Target, YdhG-like domain-containing protein from Sporolactobacillus laevolacticus: MKPLNEYLKRLEYLNRFGKEQKIWLSAMVTYMRTHFSDWEETTFSQMPTYFYDGKYIAFLAARDHFTFHTSDDEQIRVLKSKLPNAKYGKRCVRVPISDTSAISIFFEVCIGARGQANLSIIRERTKNILNNDSVAKKLLQ

Starting binder, a 64-residue minibinder: EKFYYFKIKKSNPKFNEIYDFLENLKEDYISNDLLKDNYLSFSVKDGILYIKSTDDFSQFLKHF

A model of the two together, with the target as the first chain:
């Protein structure tokens, strides 16, 4: 059986939420669409979910908590330092739904993940350039 | 009710990552009234992770 079209699922999804859940979801979805537009956006288990190259970010606004899921252990490490009183799983964190001040911390963590990924790419390209220079020096000798 | 089924062998290099994600997601299904119509069940038997869900995990599993 074919699934419902994606926009219809999103309309039904949003209709189920109260004010606090809508604040969280609107902020997080807008942020992901603005800064992660190159990631594949979908709905998984009624969660907005973003995929790229074996990486994921997904989140859920429940009745009493917001849950953030990530494939990136570094994001969890940074979250633990910034939100030490939140409830953590292996690659997820839950904060009270009323704690909307935490939204900006999730924004920071998401930007940091992109910066780290970019730095890793830059470092790999730099290493490859240095290796080519080393080979070139040997050949000229 | 429509269900999707998946099997993941323990030899899959992403086996533990997939299992850990399902364990975290299970709490969301159990404790969240907004997901009350959603279903997730999984277990490991003889080195195989079996998944039954109302969600189609095929796109998600592709990214692991």
């Amino acid at each position: 059986m074919k699934p419902l079209n994606e926009y219809l699922k999103r309309l039904e999804y949003l209709n189920r939420f109260g004010k606090e859940q809508k604040i969280w979801l609107s902020a997080m979805v807008t942020y992901m669409r603005t800064h992660f537009s190159d990631w594949e956006e979908t709905t998984f288990s009624q969660m907005p979910t973003y995929f790229y190259d074996g990486k994921y970010i997904a989140f859920l606004a429940a009745r009493d908590h917001f849950t953030f899921h990530t494939s990136d252990d570094e994001q969890i490490r940074v979250l633990k330092s910034k939100l030490p009183n939140a409830k953590y799983g292996k690659r997820c964190v839950r904060v009270p739904i009323s704690d909307t001040s935490a939204i900006s911390i999730f924004f920071e963590v998401c930007i940091g993940a992109r910066g780290q990924a970019n730095l890793s790419i830059i470092r790999e390209r730099t290493k490859n350039i240095l290796n080519n220079d080393s080979v070139a020096k040997k050949l000229l000798q | 009710e429509k269900f999707y089924y998946f099997k993941i062998k323990k030899s899959n290099p992403k086996f533990n990552e997939i299992y850990d994600f399902l364990e975290n997601l299970k709490e969301d299904y159990i404790s969240n009234d907004l997901l009350k119509d959603n279903y997730l069940s999984f277990s490991v038997k003889d080195g195989i992770l079996y998944i039954k869900s109302t969600d189609d995990f095929s796109q998600f599993l592709k990214h692991f």

The structures here, and the direction in which each change shifts binding, are computer predictions that no measurement has confirmed.

### Mutant p.Tyr4Val

Problem: Tyr4 sits in the binder's first strand and makes no steady contact with the target. What happens when p.Tyr4Val swaps its aromatic ring for a small aliphatic side chain?

Solution: The mutant performs about as well in silico as the best design so far, which stays unchanged. Val4 has no steady target contact either, so the position probably has little direct say in binding. Elsewhere, binder Asn24 loses its side-chain hydrogen bond to the backbone of target Lys90.

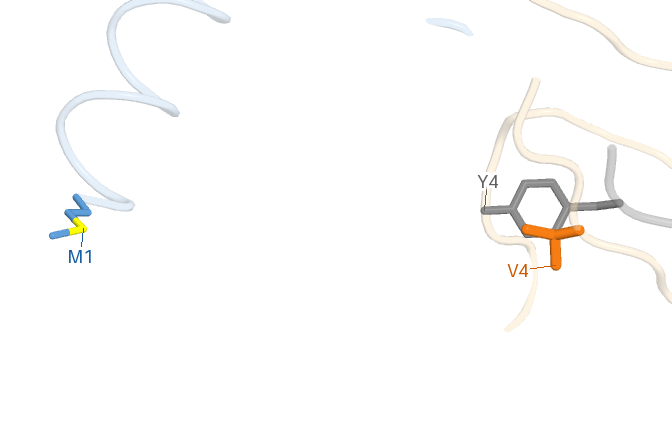
Close-up of p.Tyr4Val near target Met1, with the old side chain in gray, the new one in orange and target residues in blue. Only one of the repeated predictions is pictured each time, with dashes for its possible hydrogen bonds; the text counts only contacts that most of the models share.

### Mutant p.Asn32Ala

Problem: Asn32, in the loop after helix 1, packs against the target's Ala62. Does the interface need its polar amide, or will the bare methyl of p.Asn32Ala do?

Solution: Neither side chain has a clear advantage: the mutant roughly ties in silico, and the replacement is not carried forward. Ala32 rests on target Leu60 instead of Ala62, while neighboring Asp33 loses its salt bridge with target Arg63. A small nonpolar contact replacing another may explain the near-even result.

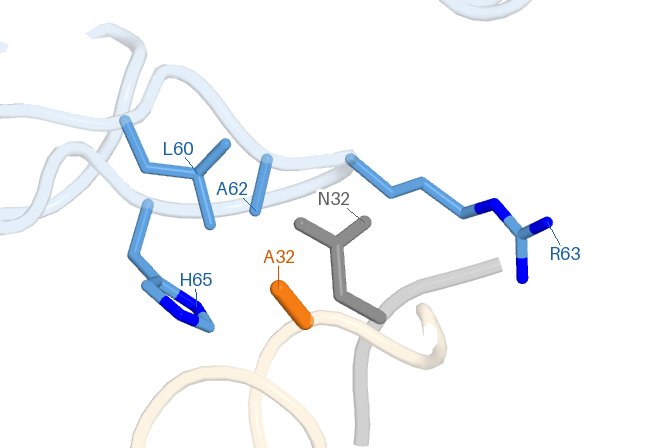
Close-up of p.Asn32Ala with target Leu60, Ala62, Arg63 and His65.

### Mutant p.Asp33Glu

Problem: Asp33, in the same loop, forms a salt bridge with the target's Arg63. If p.Asp33Glu keeps the negative charge but lengthens the side chain, does binding change?

Solution: Hardly, in silico; the best design so far keeps Asp33. Glu33 still pairs with Arg63, and the shared charge is the likely reason the two are so close. One hydrogen bond elsewhere, from binder Asp28 to target Thr67, disappears.

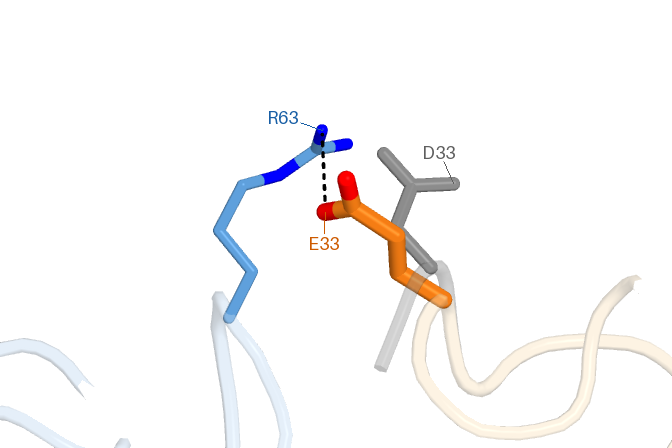
Close-up of p.Asp33Glu with target Arg63.

### Mutant p.Lys2Gln

Problem: Lys2 lies near the start of the binder, without a steady target contact. Does removing its positive charge with p.Lys2Gln matter?

Solution: The prediction shows no real difference, and Lys2 stays. Gln2 also finds no steady partner, which suggests that this residue lies outside the working interface. As with p.Tyr4Val, Asn24 loses its bond to the Lys90 backbone, again without a clear change in the outcome.

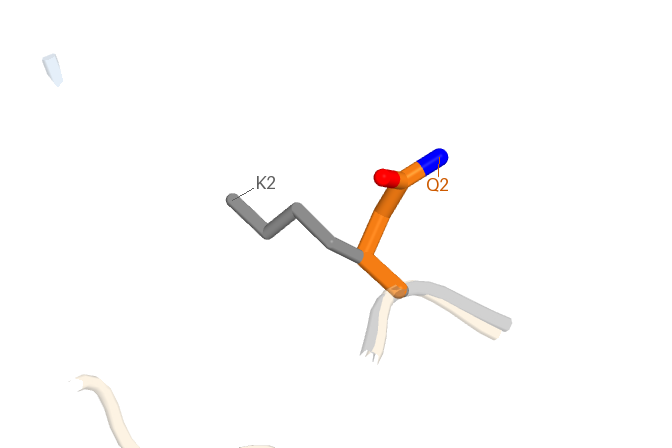
Close-up of p.Lys2Gln, the old binder laid onto the new pose, with no target residue close enough to be drawn.

### Mutant p.Phe64Leu

Problem: Phe64, the binder's last residue, packs on the target's Tyr56. Is an aromatic ring the best match there, or does the smaller, still greasy side chain of p.Phe64Leu serve better?

Solution: This mutant outperforms the best design so far by a wide margin in silico and takes its place. Leu64 still packs on Tyr56, perhaps with an easier fit because it is smaller. That contact alone does not account for so large a gain. In helix 1, Glu17 now packs on target Tyr56 and Arg91, and Asp20 gains a salt bridge with Arg91.

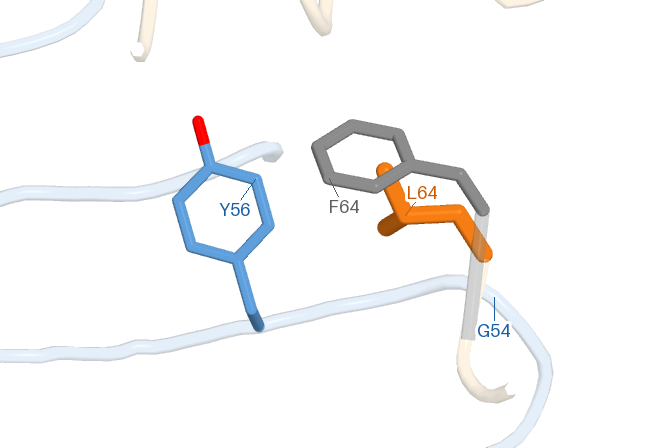
Close-up of p.Phe64Leu with target Gly54 and Tyr56.

### Mutant p.Phe21Tyr

Problem: Phe21, in helix 1, packs on the target's Phe44, Met47 and Tyr56. The replacement p.Phe21Tyr keeps the ring and adds a hydroxyl. Can this greasy cluster accept it?

Solution: The mutant underperforms badly in silico, so Phe21 remains. Its predicted complex is too uncertain for any new contacts to be read from it. A plausible reason is that the added polar group sits poorly among mostly nonpolar neighbors.

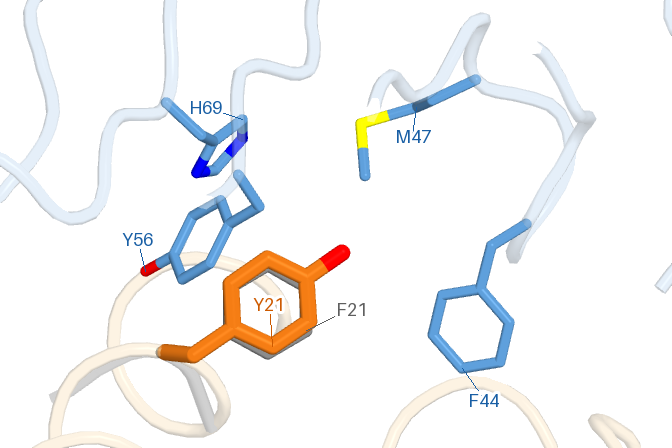
Close-up of p.Phe21Tyr with target Phe44, Met47, Tyr56 and His69.

### Mutant p.Ser31Ala

Problem: Ser31, at the end of helix 1, only grazes the target's His65. Does p.Ser31Ala, which removes a hydroxyl, cost anything?

Solution: It does: the mutant underperforms in silico, and Ser31 is kept. Ala31 grazes His65 just as lightly, so the local contact does not explain the loss. Around it, the salt bridge to target Arg91 passes from Asp20 to Glu17, and Leu34 loses its backbone hydrogen bond to Gln46.

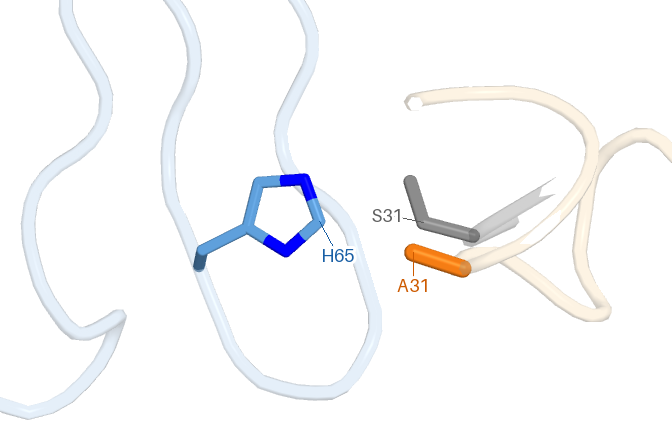
Close-up of p.Ser31Ala with target His65.

### Mutant p.Asp55Tyr

Problem: Asp55, in the loop before helix 2, packs on the target's Phe44 and Ser45 and hydrogen-bonds to Ser45. Could the large ring of p.Asp55Tyr hold this spot better?

Solution: Far from it, according to the prediction; the mutant falls well behind and Asp55 stays. Tyr55 abandons Phe44 and Ser45, then packs on and hydrogen-bonds to target Gln46. The likely problem is bulk, which a site suited to a short side chain may not accommodate.

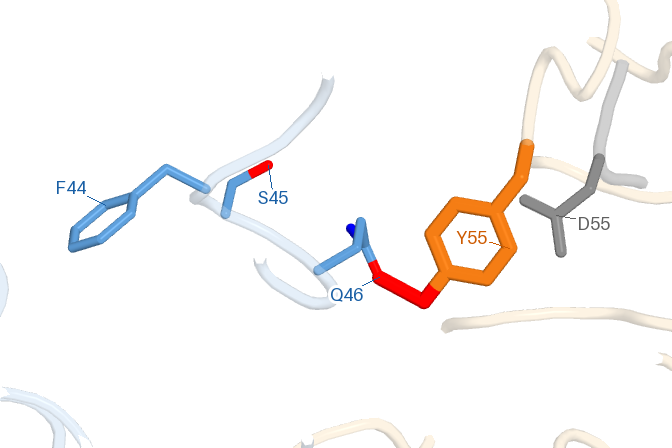
Close-up of p.Asp55Tyr with target Phe44, Ser45 and Gln46.

### Mutant p.Asp20Asn

Problem: Asp20, in helix 1, packs on the target's Lys90 and forms salt bridges with Lys90 and Arg91. The replacement p.Asp20Asn has nearly the same shape but no charge. Is shape enough?

Solution: The mutant underperforms by a large margin in silico, and Asp20 is retained. Asn20 still packs on Lys90 but has lost both salt bridges, so the missing charge is the probable cause. Glu17 picks up a salt bridge with Arg91, yet this does not rescue the prediction.

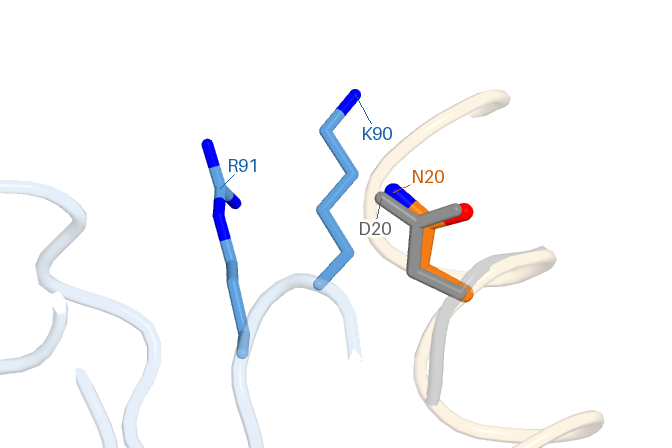
Close-up of p.Asp20Asn with target Lys90 and Arg91.

### Mutant p.Asn24Asp

Problem: One helical turn further on, Asn24 packs on the target's Cys92, and its backbone hydrogen-bonds to Arg94. What does p.Asn24Asp, which adds a negative charge, do here?

Solution: It outperforms the best design so far in silico and replaces it. Asp24 packs on target Gly89, Lys90 and Cys92, while its side chain hydrogen-bonds to the backbone of Lys90, Arg91 and Cys92. The backbone bond to Arg94 persists. A negative charge probably suits this basic stretch, even though Asp20 gives up its salt bridge with Lys90.

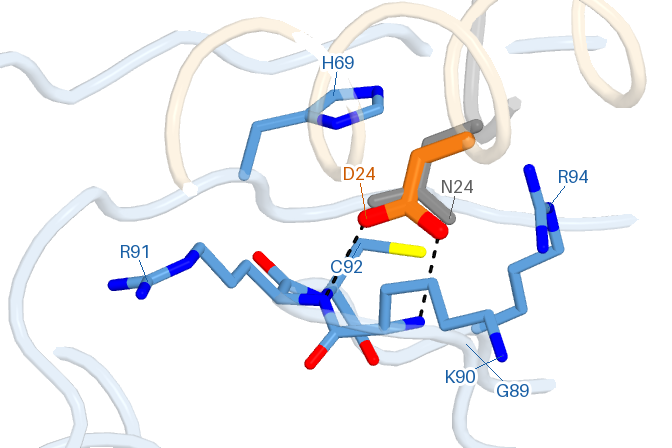
Close-up of p.Asn24Asp with target His69, Gly89, Lys90, Arg91, Cys92 and Arg94.

### Mutant p.Phe60Asn

Problem: Phe60, in helix 2, packs on the target's Phe44, Phe51 and Tyr56. Can the small polar side chain of p.Phe60Asn stand in for the ring?

Solution: The mutant does far worse in silico, and Phe60 stays in place. Asn60 still touches Phe44 and Phe51 and adds Met1, but loses Tyr56. A polar amide is likely a poor substitute for an aromatic ring in such greasy surroundings.

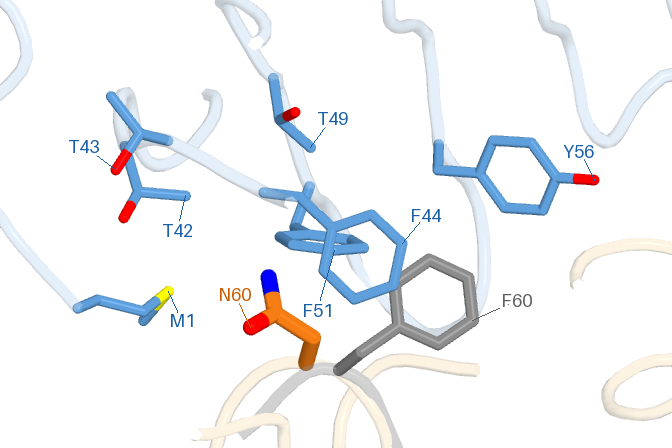
Close-up of p.Phe60Asn with target Met1, Thr42, Thr43, Phe44, Thr49, Phe51 and Tyr56.

### Mutant p.Asp56Trp

Problem: Asp56, just before helix 2, has only a faint contact with the target's Phe44. Would p.Asp56Trp, with its broad aromatic surface, turn this into useful packing?

Solution: Packing does appear, with Trp56 against Phe44, yet the mutant underperforms heavily in silico and is dropped. Nothing in the contacts explains the loss; extra touching surface is evidently not sufficient by itself.

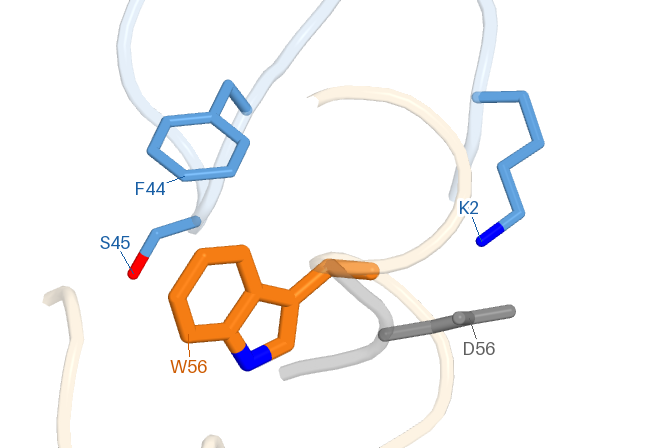
Close-up of p.Asp56Trp with target Lys2, Phe44 and Ser45.

### Mutant p.Asp24Ser

Problem: Asp24 now packs on the target's Gly89, Lys90 and Cys92, and its side chain hydrogen-bonds to the backbone of residues 90 to 92. Can the short, uncharged p.Asp24Ser keep this up?

Solution: The prediction puts this mutant far behind, so Asp24 stays. Ser24 packs only on Cys92, hydrogen-bonds to target His69 and keeps the backbone bond to Arg94. The lost negative charge is a likely reason, in line with the earlier gain from asparagine to aspartate.

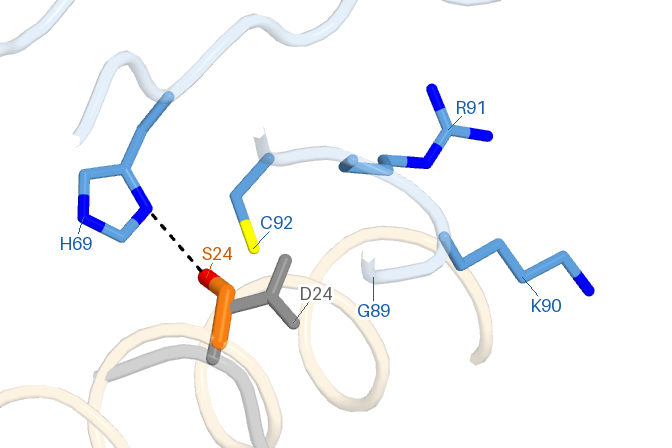
Close-up of p.Asp24Ser with target His69, Gly89, Lys90, Arg91 and Cys92.

### Mutant p.Glu17Val

Problem: Glu17, near the start of helix 1, packs on the target's Tyr56 and Arg91. What follows when p.Glu17Val gives up the charge for a small greasy side chain?

Solution: The mutant outperforms in silico and becomes the best design so far. Val17 only skims Tyr56, Ser71 and Arg91, so its contacts do not explain the gain. One possibility is that a nonpolar side chain is more at ease beside the ring of Tyr56.

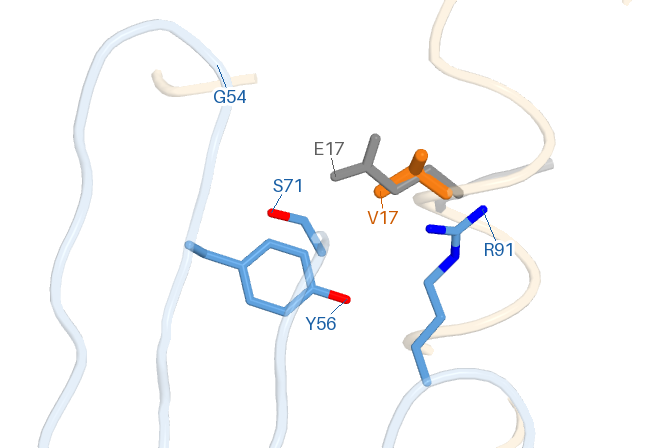
Close-up of p.Glu17Val with target Gly54, Tyr56, Ser71 and Arg91.

### Mutant p.Asp55His

Problem: Asp55 still packs on the target's Phe44 and Ser45 and hydrogen-bonds to Ser45. Does p.Asp55His, smaller than the tyrosine tried earlier, fit this loop?

Solution: It underperforms in silico, though less severely than tyrosine did, and Asp55 is kept. His55 retains the packing on both residues but not the hydrogen bond to Ser45, whose loss may be part of the cost.

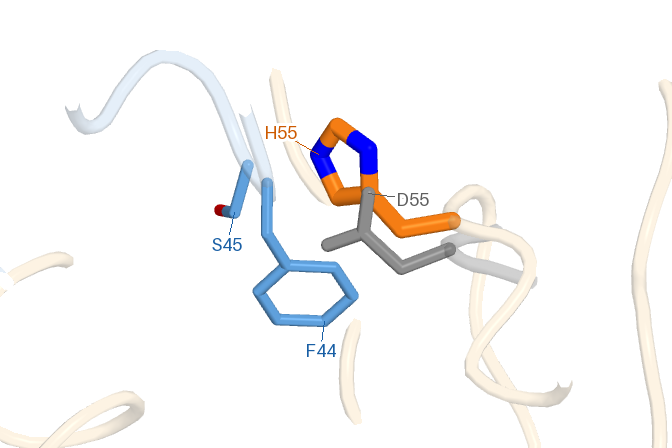
Close-up of p.Asp55His with target Phe44 and Ser45.

### Mutant p.Asn38Ser

Problem: Asn38, in a loop, lightly touches the target's Ser45 and Gln46. Does shortening it with p.Asn38Ser weaken the design?

Solution: The two are about level in silico, and Asn38 remains. Ser38 has no steady contact with the target, which suggests that the original light touch contributed little.

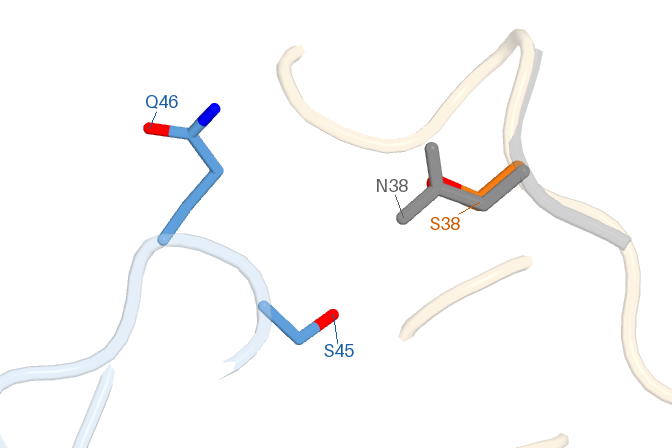
Close-up of p.Asn38Ser with target Ser45 and Gln46.

### The final design

The overall best carries p.Phe64Leu, p.Asn24Asp and p.Glu17Val, and is predicted to bind far better than the start: EKFYYFKIKKSNPKFNVIYDFLEDLKEDYISNDLLKDNYLSFSVKDGILYIKSTDDFSQFLKHL

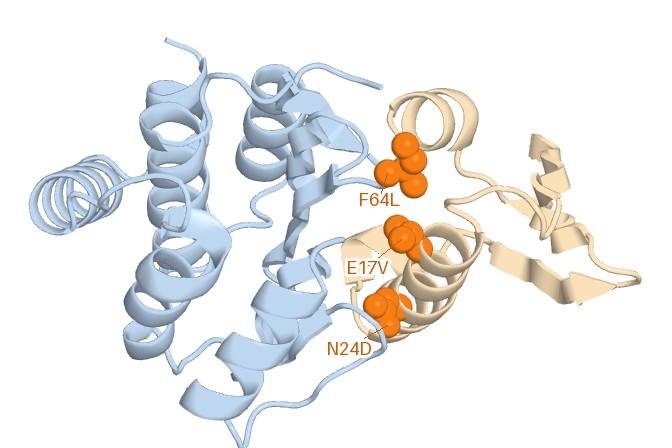
The whole final complex, with the target in pale blue, the binder in pale orange and the side chains that differ from the start as orange spheres.

### What this target wants from a binder

Problem: Which positions carry the interface, and what does each need?

Solution: The predictions favor negative charge on helix 1 facing the target's Lys90, Arg91 and Arg94. Asp20 and Asp24 are both better than the uncharged side chains tried there. Glu27 and Asp28 also pair with Arg94 in places, but were never varied. Phe21 and Phe60 should stay phenylalanine among Phe44, Phe51 and Tyr56; added polarity is predicted to hurt. Leucine is favored at 64 and valine at 17, though the contacts explain neither gain fully. Asp55 is best left short and acidic beside Ser45. Avoid bulk at 55 and tryptophan at 56, and keep Ser31, for reasons that remain unclear. Positions 2, 4, 32, 33 and 38 tolerate the single replacements tried, so they offer freedom but no predicted gain.